# Mutational analysis of a minibinder against a Planococcus GP-PDE domain-containing protein

The target is a GP-PDE domain-containing protein from Planococcus.

Target sequence: MSEVKVYAHRGASGYALENTWEAFIKACELGVGIELDVQITKDGVVVVYHDENLKRLTGINADIDTLDYEDIKDLRVGKRWMRRIQHHQIPLAYEVFQWAKKKEIPLNVELKGSFAKNPKGPQILAAMLEGMNDVHISSFDPQLLKEMKNLMPSTEMAWIIKKNKQLAYSKGMDWVDSIHLHKRLLSKALWHELFNLDKQVRIYGILGSESLTQRLEPLMVGIITDYPDRVKRKMAPPFAG

Starting minibinder sequence: LDELEERSKYMTKEEIMAHAAKFFAQEGMTPQQIREQMEEFSQMSREEVLDQFQMLLMYLKDKEAAERKNQ

Computed backbone of the complex, before any changes:
């Protein structure tokens, strides 16, 4: 029986600010894997941050791929009040990867659009992930996954789809090993199509109340959630005690 | 703070904002900064404001616990 892993979405983001050290440390304390988002700066520094533009979490209307790391290293991230009273910064991806390697934390590393615009980005990221055993790479961009598969042939590549119609295109993509999708896309027809394509699946948007957490499908290999403790509790067998 | 966390689930948006404003002042935000934050909250749903208030309470609990360890 395959084990379904729980990944903290952008860290334990139900309990701490997304894609921050606090969120990652809380995920580690909960004994789960981590899903995180990486961007690359103009000068080739890989950072942990979800959006391509800095506005939502810093108030600065600029795209990360137009800036050097020196321009962003001291920015505070968070909701407006957090930026005024807390000191979260944009993490360096390499530091998070080395920490996760030492802690033996399973990682899902999602590549954002800045990596499609930086021709050296894929190679830089591949070098940072060298020697890590429990890492898979995800992206909405299947061509970016193709580049990463050429650089890291033994690493699992997961295509994130937003609409059911996208799934049919994966048949021509032998570099795509698995599919990530939101729970709202699930249907009997979708499971049938996934089975016919022989693609493993991770489901995101899970809060812990869904029947899926108690009736796992054979193709499921992971759940990505803001509330990893809730999901773990629903999936755990009763105490033997 | 645990009692307030539970009670806040049943408060109006305006009640939540009033509690948040007091904590922001205690944490060193200026009156202008608090006004800016309250204007932002006023544009949000109650559920969005509650989510941010719950995160504020979690931060305050963590800070209080850390201060006790240093004493």

All structures and binding outcomes described here are computed predictions rather than measurements.

## Binder helices around target W81 and Y15

The Q52L+D62Q variant is predicted to lose much of the affinity of the parent sequence, here the starting design. In the parent, binder Q52 on helix 4 rests against target K79 and hydrogen-bonds to target W81. Binder D62, on the same helix, forms a salt bridge with target K26 but lies near the like-charged target E22. The variant cannot be placed reliably on the target. Leucine cannot form the side-chain hydrogen bond, nor glutamine the salt bridge, so either loss may contribute. Neither mutation is kept.

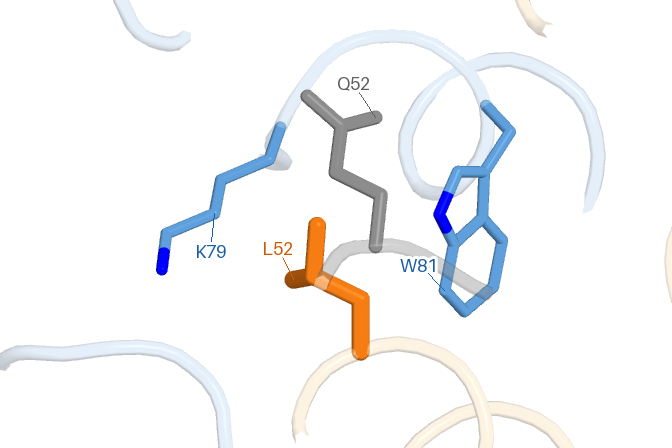
Binder Q52L beside target K79 and W81, with the old side chain in gray, the new one in orange and target residues in blue. Only one of the repeated predictions is pictured each time, with dashes for its possible hydrogen bonds; only those that persist from model to model count as bonds in the text.

The computed outcome of F24W is a loss of binding, and the parent sequence stays. Binder F24, on helix 2, lies against target W81. Tryptophan preserves that contact, and binder F41 also comes to touch W81, so the contacts alone do not explain the loss. The larger ring may fit less well between the binder helices.

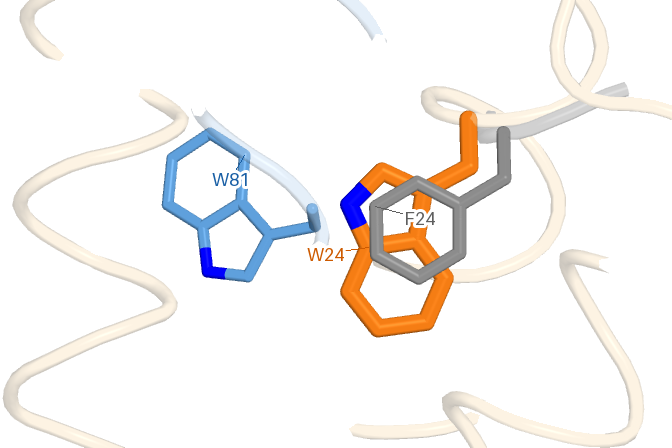
Binder F24W beside target W81.

The M55E+M58R variant's predicted engagement with the target fades, and the pair is dropped. Binder M55, on helix 4, sits among target A16, W81 and M82. Glutamate keeps the latter two contacts and gains a salt bridge to target K79, but loses A16. Binder M58 only grazes target Y15, and its arginine replacement only grazes target G14. Placing a carboxylate among nonpolar groups may cost more than the salt bridge returns, although the two mutations are not separated.

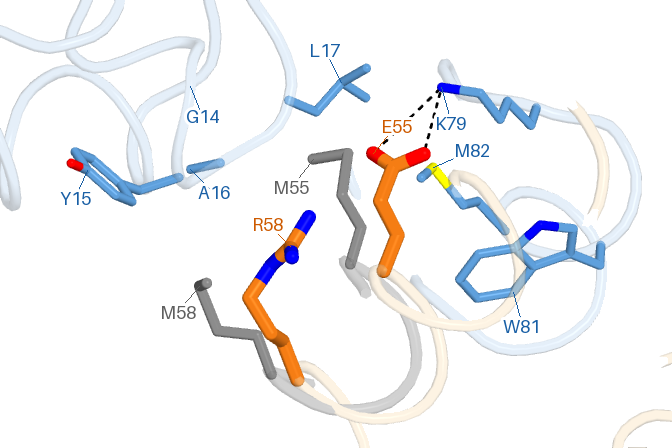
Binder M55E+M58R with nearby target residues, including G14, Y15, A16, K79, W81 and M82.

For E36D+L56N, the takeaway is that predicted binding deteriorates sharply. In the parent sequence, which is retained, binder E36 on helix 3 forms a salt bridge with target R84, and binder L56 on helix 4 contacts target W81. The variant yields no dependable bound structure. Aspartate keeps the charge with less reach, while asparagine brings a polar amide to a hydrophobic contact. Either could be responsible.

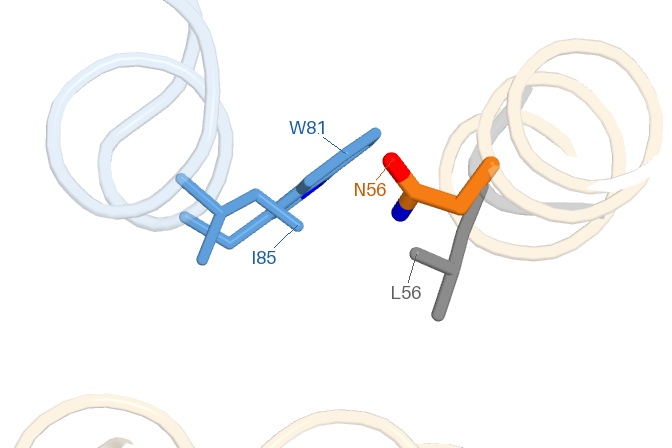
Binder L56N near target W81 and I85, with the variant superimposed on the parent's pose.

Should M58W be adopted, the target is expected to be held about equally tightly. Tryptophan turns the glancing contact between this helix 4 position and target Y15 into fuller packing, and binder E40 gains packing against target R80. Added contact here apparently contributes little overall, and the parent sequence keeps M58.

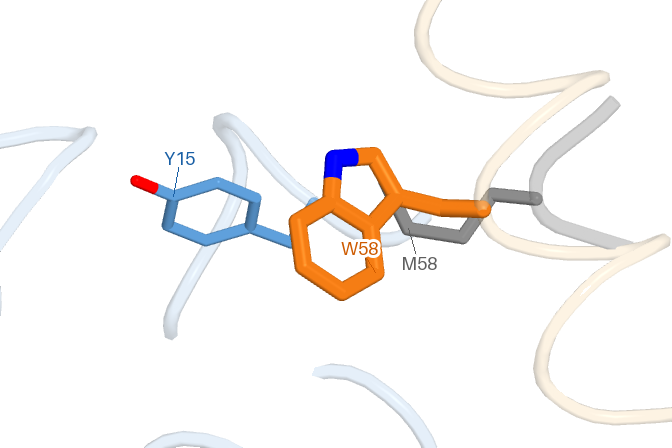
Binder M58W beside target Y15.

For the F24Q+D62R variant, modelled binding is far weaker than that of the parent sequence, and neither mutation is carried forward. No reliable pose is available to explain why. Glutamine removes the aromatic ring that meets target W81. Arginine at binder position 62 could complement target E22, but would also put a positive charge near target K26, the former salt-bridge partner.

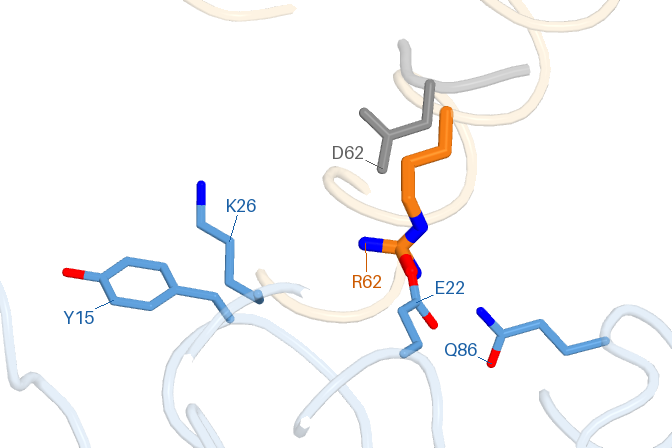
Binder D62R with target Y15, E22, K26 and Q86.

## Contacts along target K79 to Q86

The E40Y+M55Y variant is predicted to lose a great deal of affinity and is set aside. On binder helix 3, Y40 still touches target R80 but lacks the salt bridge made by E40. On helix 4, Y55 retains the methionine's contacts with target A16, W81 and M82, reaches target L17, and hydrogen-bonds to the L17 backbone and to target Q86. Binder M58 also gains contact with target G14. A richer set of contacts thus accompanies a much poorer outcome, perhaps because of the lost charge pair or the difficulty of accommodating a rigid ring in place of flexible methionine.

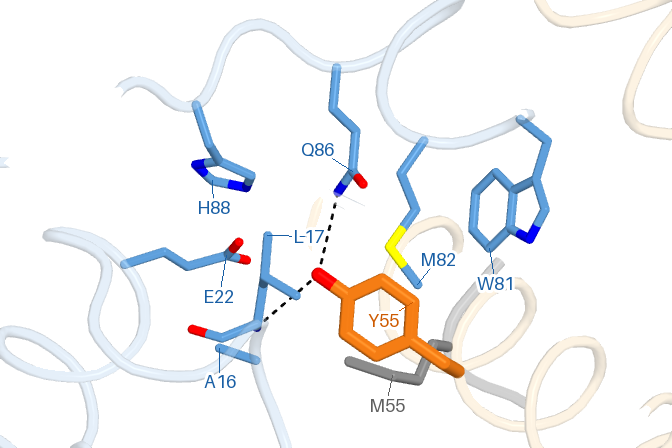
Binder M55Y with nearby target residues, including A16, L17, W81, M82 and Q86.

The predicted outcome of F24I is a large loss of binding, so the parent sequence keeps F24. The variant has no well-defined position on the target. Isoleucine is hydrophobic, but it is shorter than phenylalanine and branched near the backbone. Together with F24W, this suggests that the site beside target W81 depends on the size and flat shape of a phenyl ring as well as on hydrophobicity.

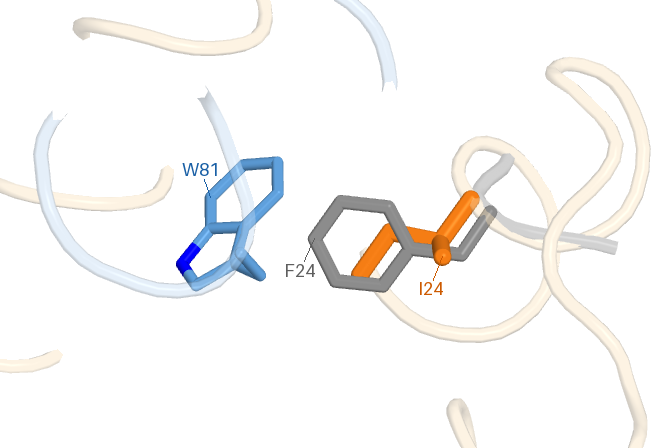
Binder F24I beside target W81.

The E40D variant's engagement with the target is predicted to remain about steady. Aspartate preserves the salt bridge from binder helix 3 to target R80, and binder F41 gains contact with target W81. The flexible arginine can plausibly meet an acid of either length. With no clear gain, E40 stays in the parent sequence.

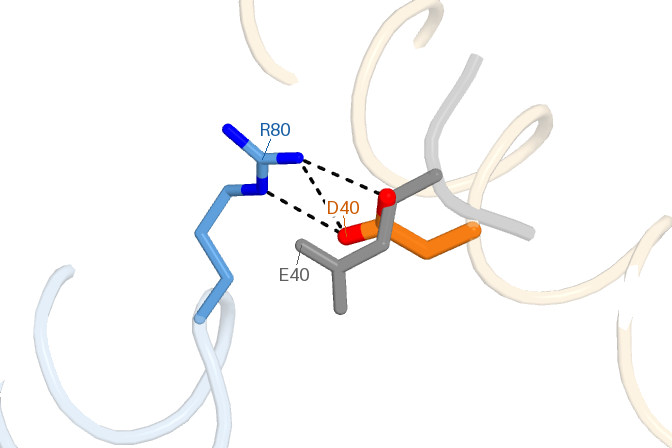
Binder E40D beside target R80.

The takeaway for E27Y+E40L is that computed binding deteriorates greatly, and the pair is discarded. In the parent sequence, binder E27 on helix 2 leans on target I85, while binder E40 pairs with target R80. No trustworthy complex emerges for the variant. As in E40Y+M55Y, removing the acid at position 40 coincides with a large loss, but a second mutation again prevents firm attribution.

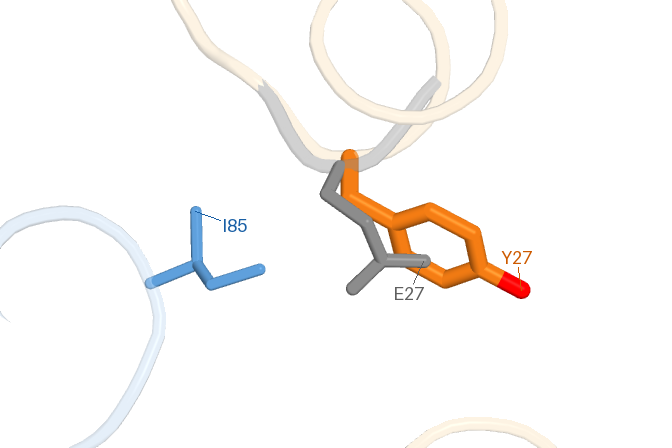
Binder E27Y near target I85, with the variant superimposed on the parent's pose.

Should Q33W+Q52N be adopted, the target is expected to be held more weakly, so the parent sequence stands. Binder Q33, on helix 3, touches target R84, and tryptophan extends this contact to target R80 and W81. Binder N52 keeps the glutamine's contact with target K79 and hydrogen bond to target W81. Elsewhere, binder F24 reaches target I85, while binder Q37 gains a hydrogen bond and binder E40 gains packing with target R80. These contacts do not account for the decline.

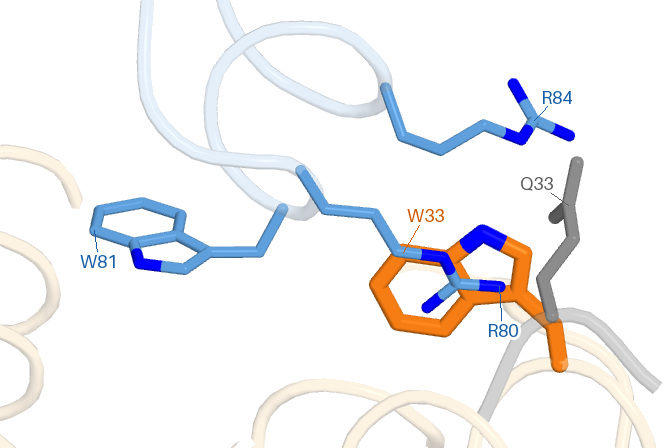
Binder Q33W with target R80, W81 and R84.

For the Q37D variant, modelled binding is stronger than that of the parent sequence. Binder Q37, on helix 3, lies against target W81 and hydrogen-bonds to its backbone. Aspartate keeps both interactions, adds packing with target R80 and R84, and forms a salt bridge with R84. Binder M29 also reaches target W81, and binder E40 gains contact with target K79 and a hydrogen bond to the target R80 backbone. A compact acid probably suits this arginine-rich patch by adding charge complementarity while still accepting the backbone hydrogen bond. Q37D becomes part of the parent sequence.

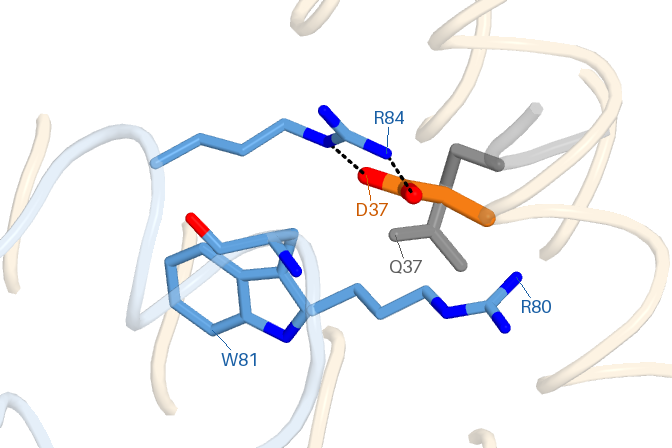
Binder Q37D with target R80, W81 and R84.

## Binder helices 2 and 3 and the adjoining loops

The F24E+Q33M variant is predicted to lose much of the affinity of the new parent sequence and is not kept. In the parent, binder F24 contacts target W81 and binder Q33 contacts target R84, but the variant's placement is too uncertain for comparison. Glutamate introduces charge at an aromatic contact, and methionine removes a polar group beside an arginine. The result agrees with the earlier losses on replacing F24, though Q33M may contribute.

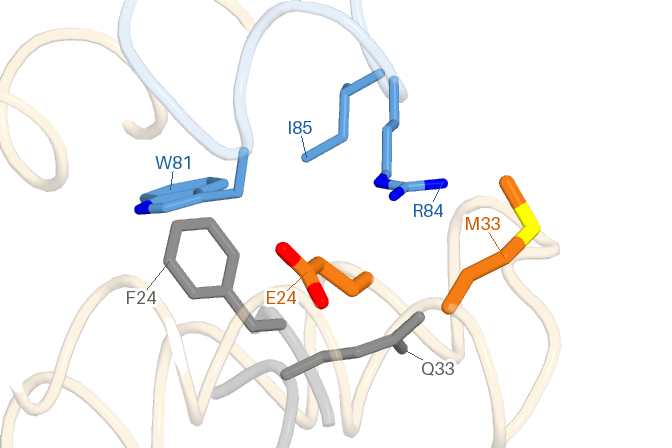
Binder F24E+Q33M with target W81, R84 and I85.

The computed outcome of Q33E+M44A is a large loss of binding, leaving the parent sequence unchanged. No reliable bound structure is obtained. An acid at binder position 33 might seem suited to target R84, but it could also repel the binder's own E36 and D37. Alanine, meanwhile, removes most of the loop side chain through which binder M44 contacts target K79. These possible costs cannot be separated.

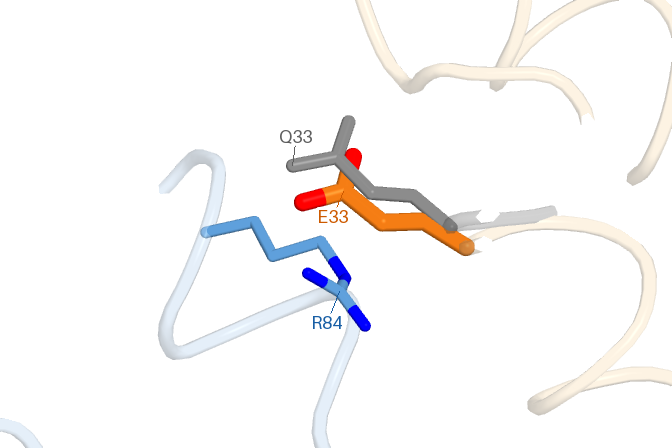
Binder Q33E near target R84, with the variant superimposed on the parent's pose.

The F24I+M29L variant's engagement with the target is predicted to fade, and neither mutation is retained. Binder I24 still contacts target W81. In the loop after helix 2, binder L29 keeps the methionine's contacts with target R84 and I85 but no longer reaches W81. Binder D37 loses its hydrogen bond to the W81 backbone, while binder M55 gains contact with target L17. The branched side chains may enclose W81 less well. The decline is milder than for F24I alone, but because this parent carries Q37D, the difference cannot be credited to M29L.

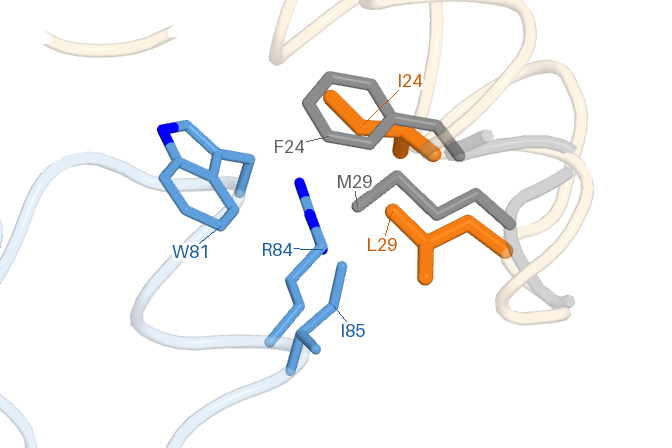
Binder F24I+M29L with target W81, R84 and I85.

## Binder helix 4 and the target loop from S13 to E18

For D51Y+L56I, the takeaway is that predicted binding improves, and both mutations are carried forward. Binder D51 hydrogen-bonds to target Y227, whereas tyrosine hydrogen-bonds to the backbone of target S13 and A16 and rests on target G14. Binder I56 maintains the leucine's contact with target W81, and binder M58 gains packing against target Y15. Tyrosine may help anchor helix 4 to this loop while isoleucine preserves a nonpolar surface for W81, but neither mutation is tested alone.

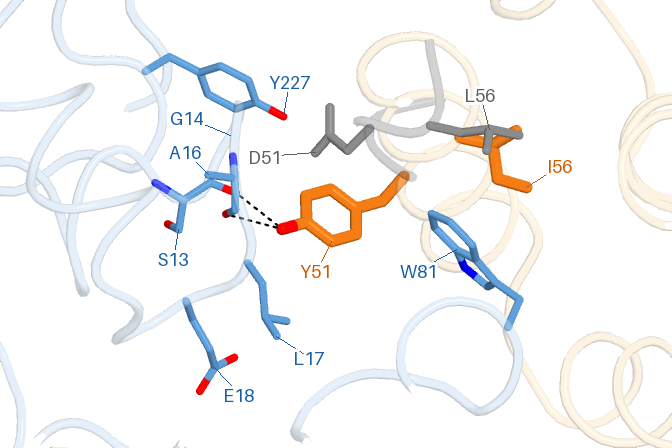
Binder D51Y+L56I with nearby target residues, including S13, G14, A16, W81 and Y227.

## The whole interface

The best design is Q37D+D51Y+L56I. Its predicted binding is far better than that of the starting design, and its interface is modelled with confidence.

Final sequence: LDELEERSKYMTKEEIMAHAAKFFAQEGMTPQQIREDMEEFSQMSREEVLYQFQMILMYLKDKEAAERKNQ

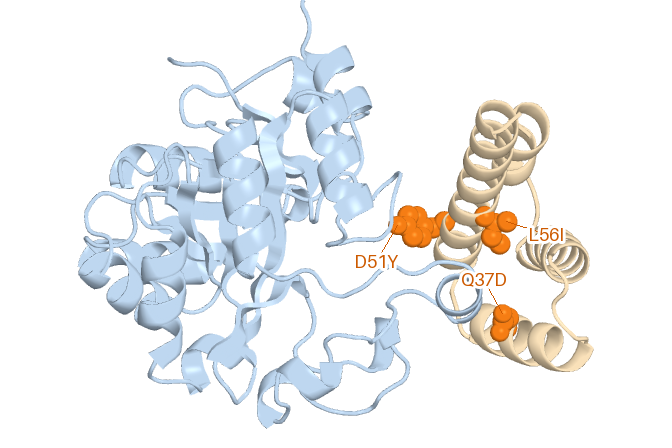
The final complex, with the target in pale blue, the binder in pale orange and the side chains changed by Q37D+D51Y+L56I as orange spheres.

The predictions favor a closely fitted, mostly nonpolar enclosure for target W81, formed by binder F24, M29, F41, M55 and I56, with a hydrogen bond from binder Q52. The evidence is clearest at position 24, where both tryptophan and isoleucine fare worse than phenylalanine. Binder E27 and Y59 extend the interface over target I85, and binder M44 covers target K79.

Opposite target R80 and R84, the predictions favor acids on binder helix 3: aspartate at 37, the retained glutamate at 36, and an acid at 40, where either length serves in the starting background. On helix 4, they favor tyrosine at 51, reaching the backbone of target S13 and A16, in combination with isoleucine at 56.

The predictions argue against replacing binder F24. Less certainly, since the evidence comes from paired mutations, they also disfavor removing the acid at 40, placing a charged or bulky aromatic residue at 55, and making 56 polar. Larger side chains that add contacts do not reliably help, and the favored designs instead match the shape around target W81 and the positive charge beside it.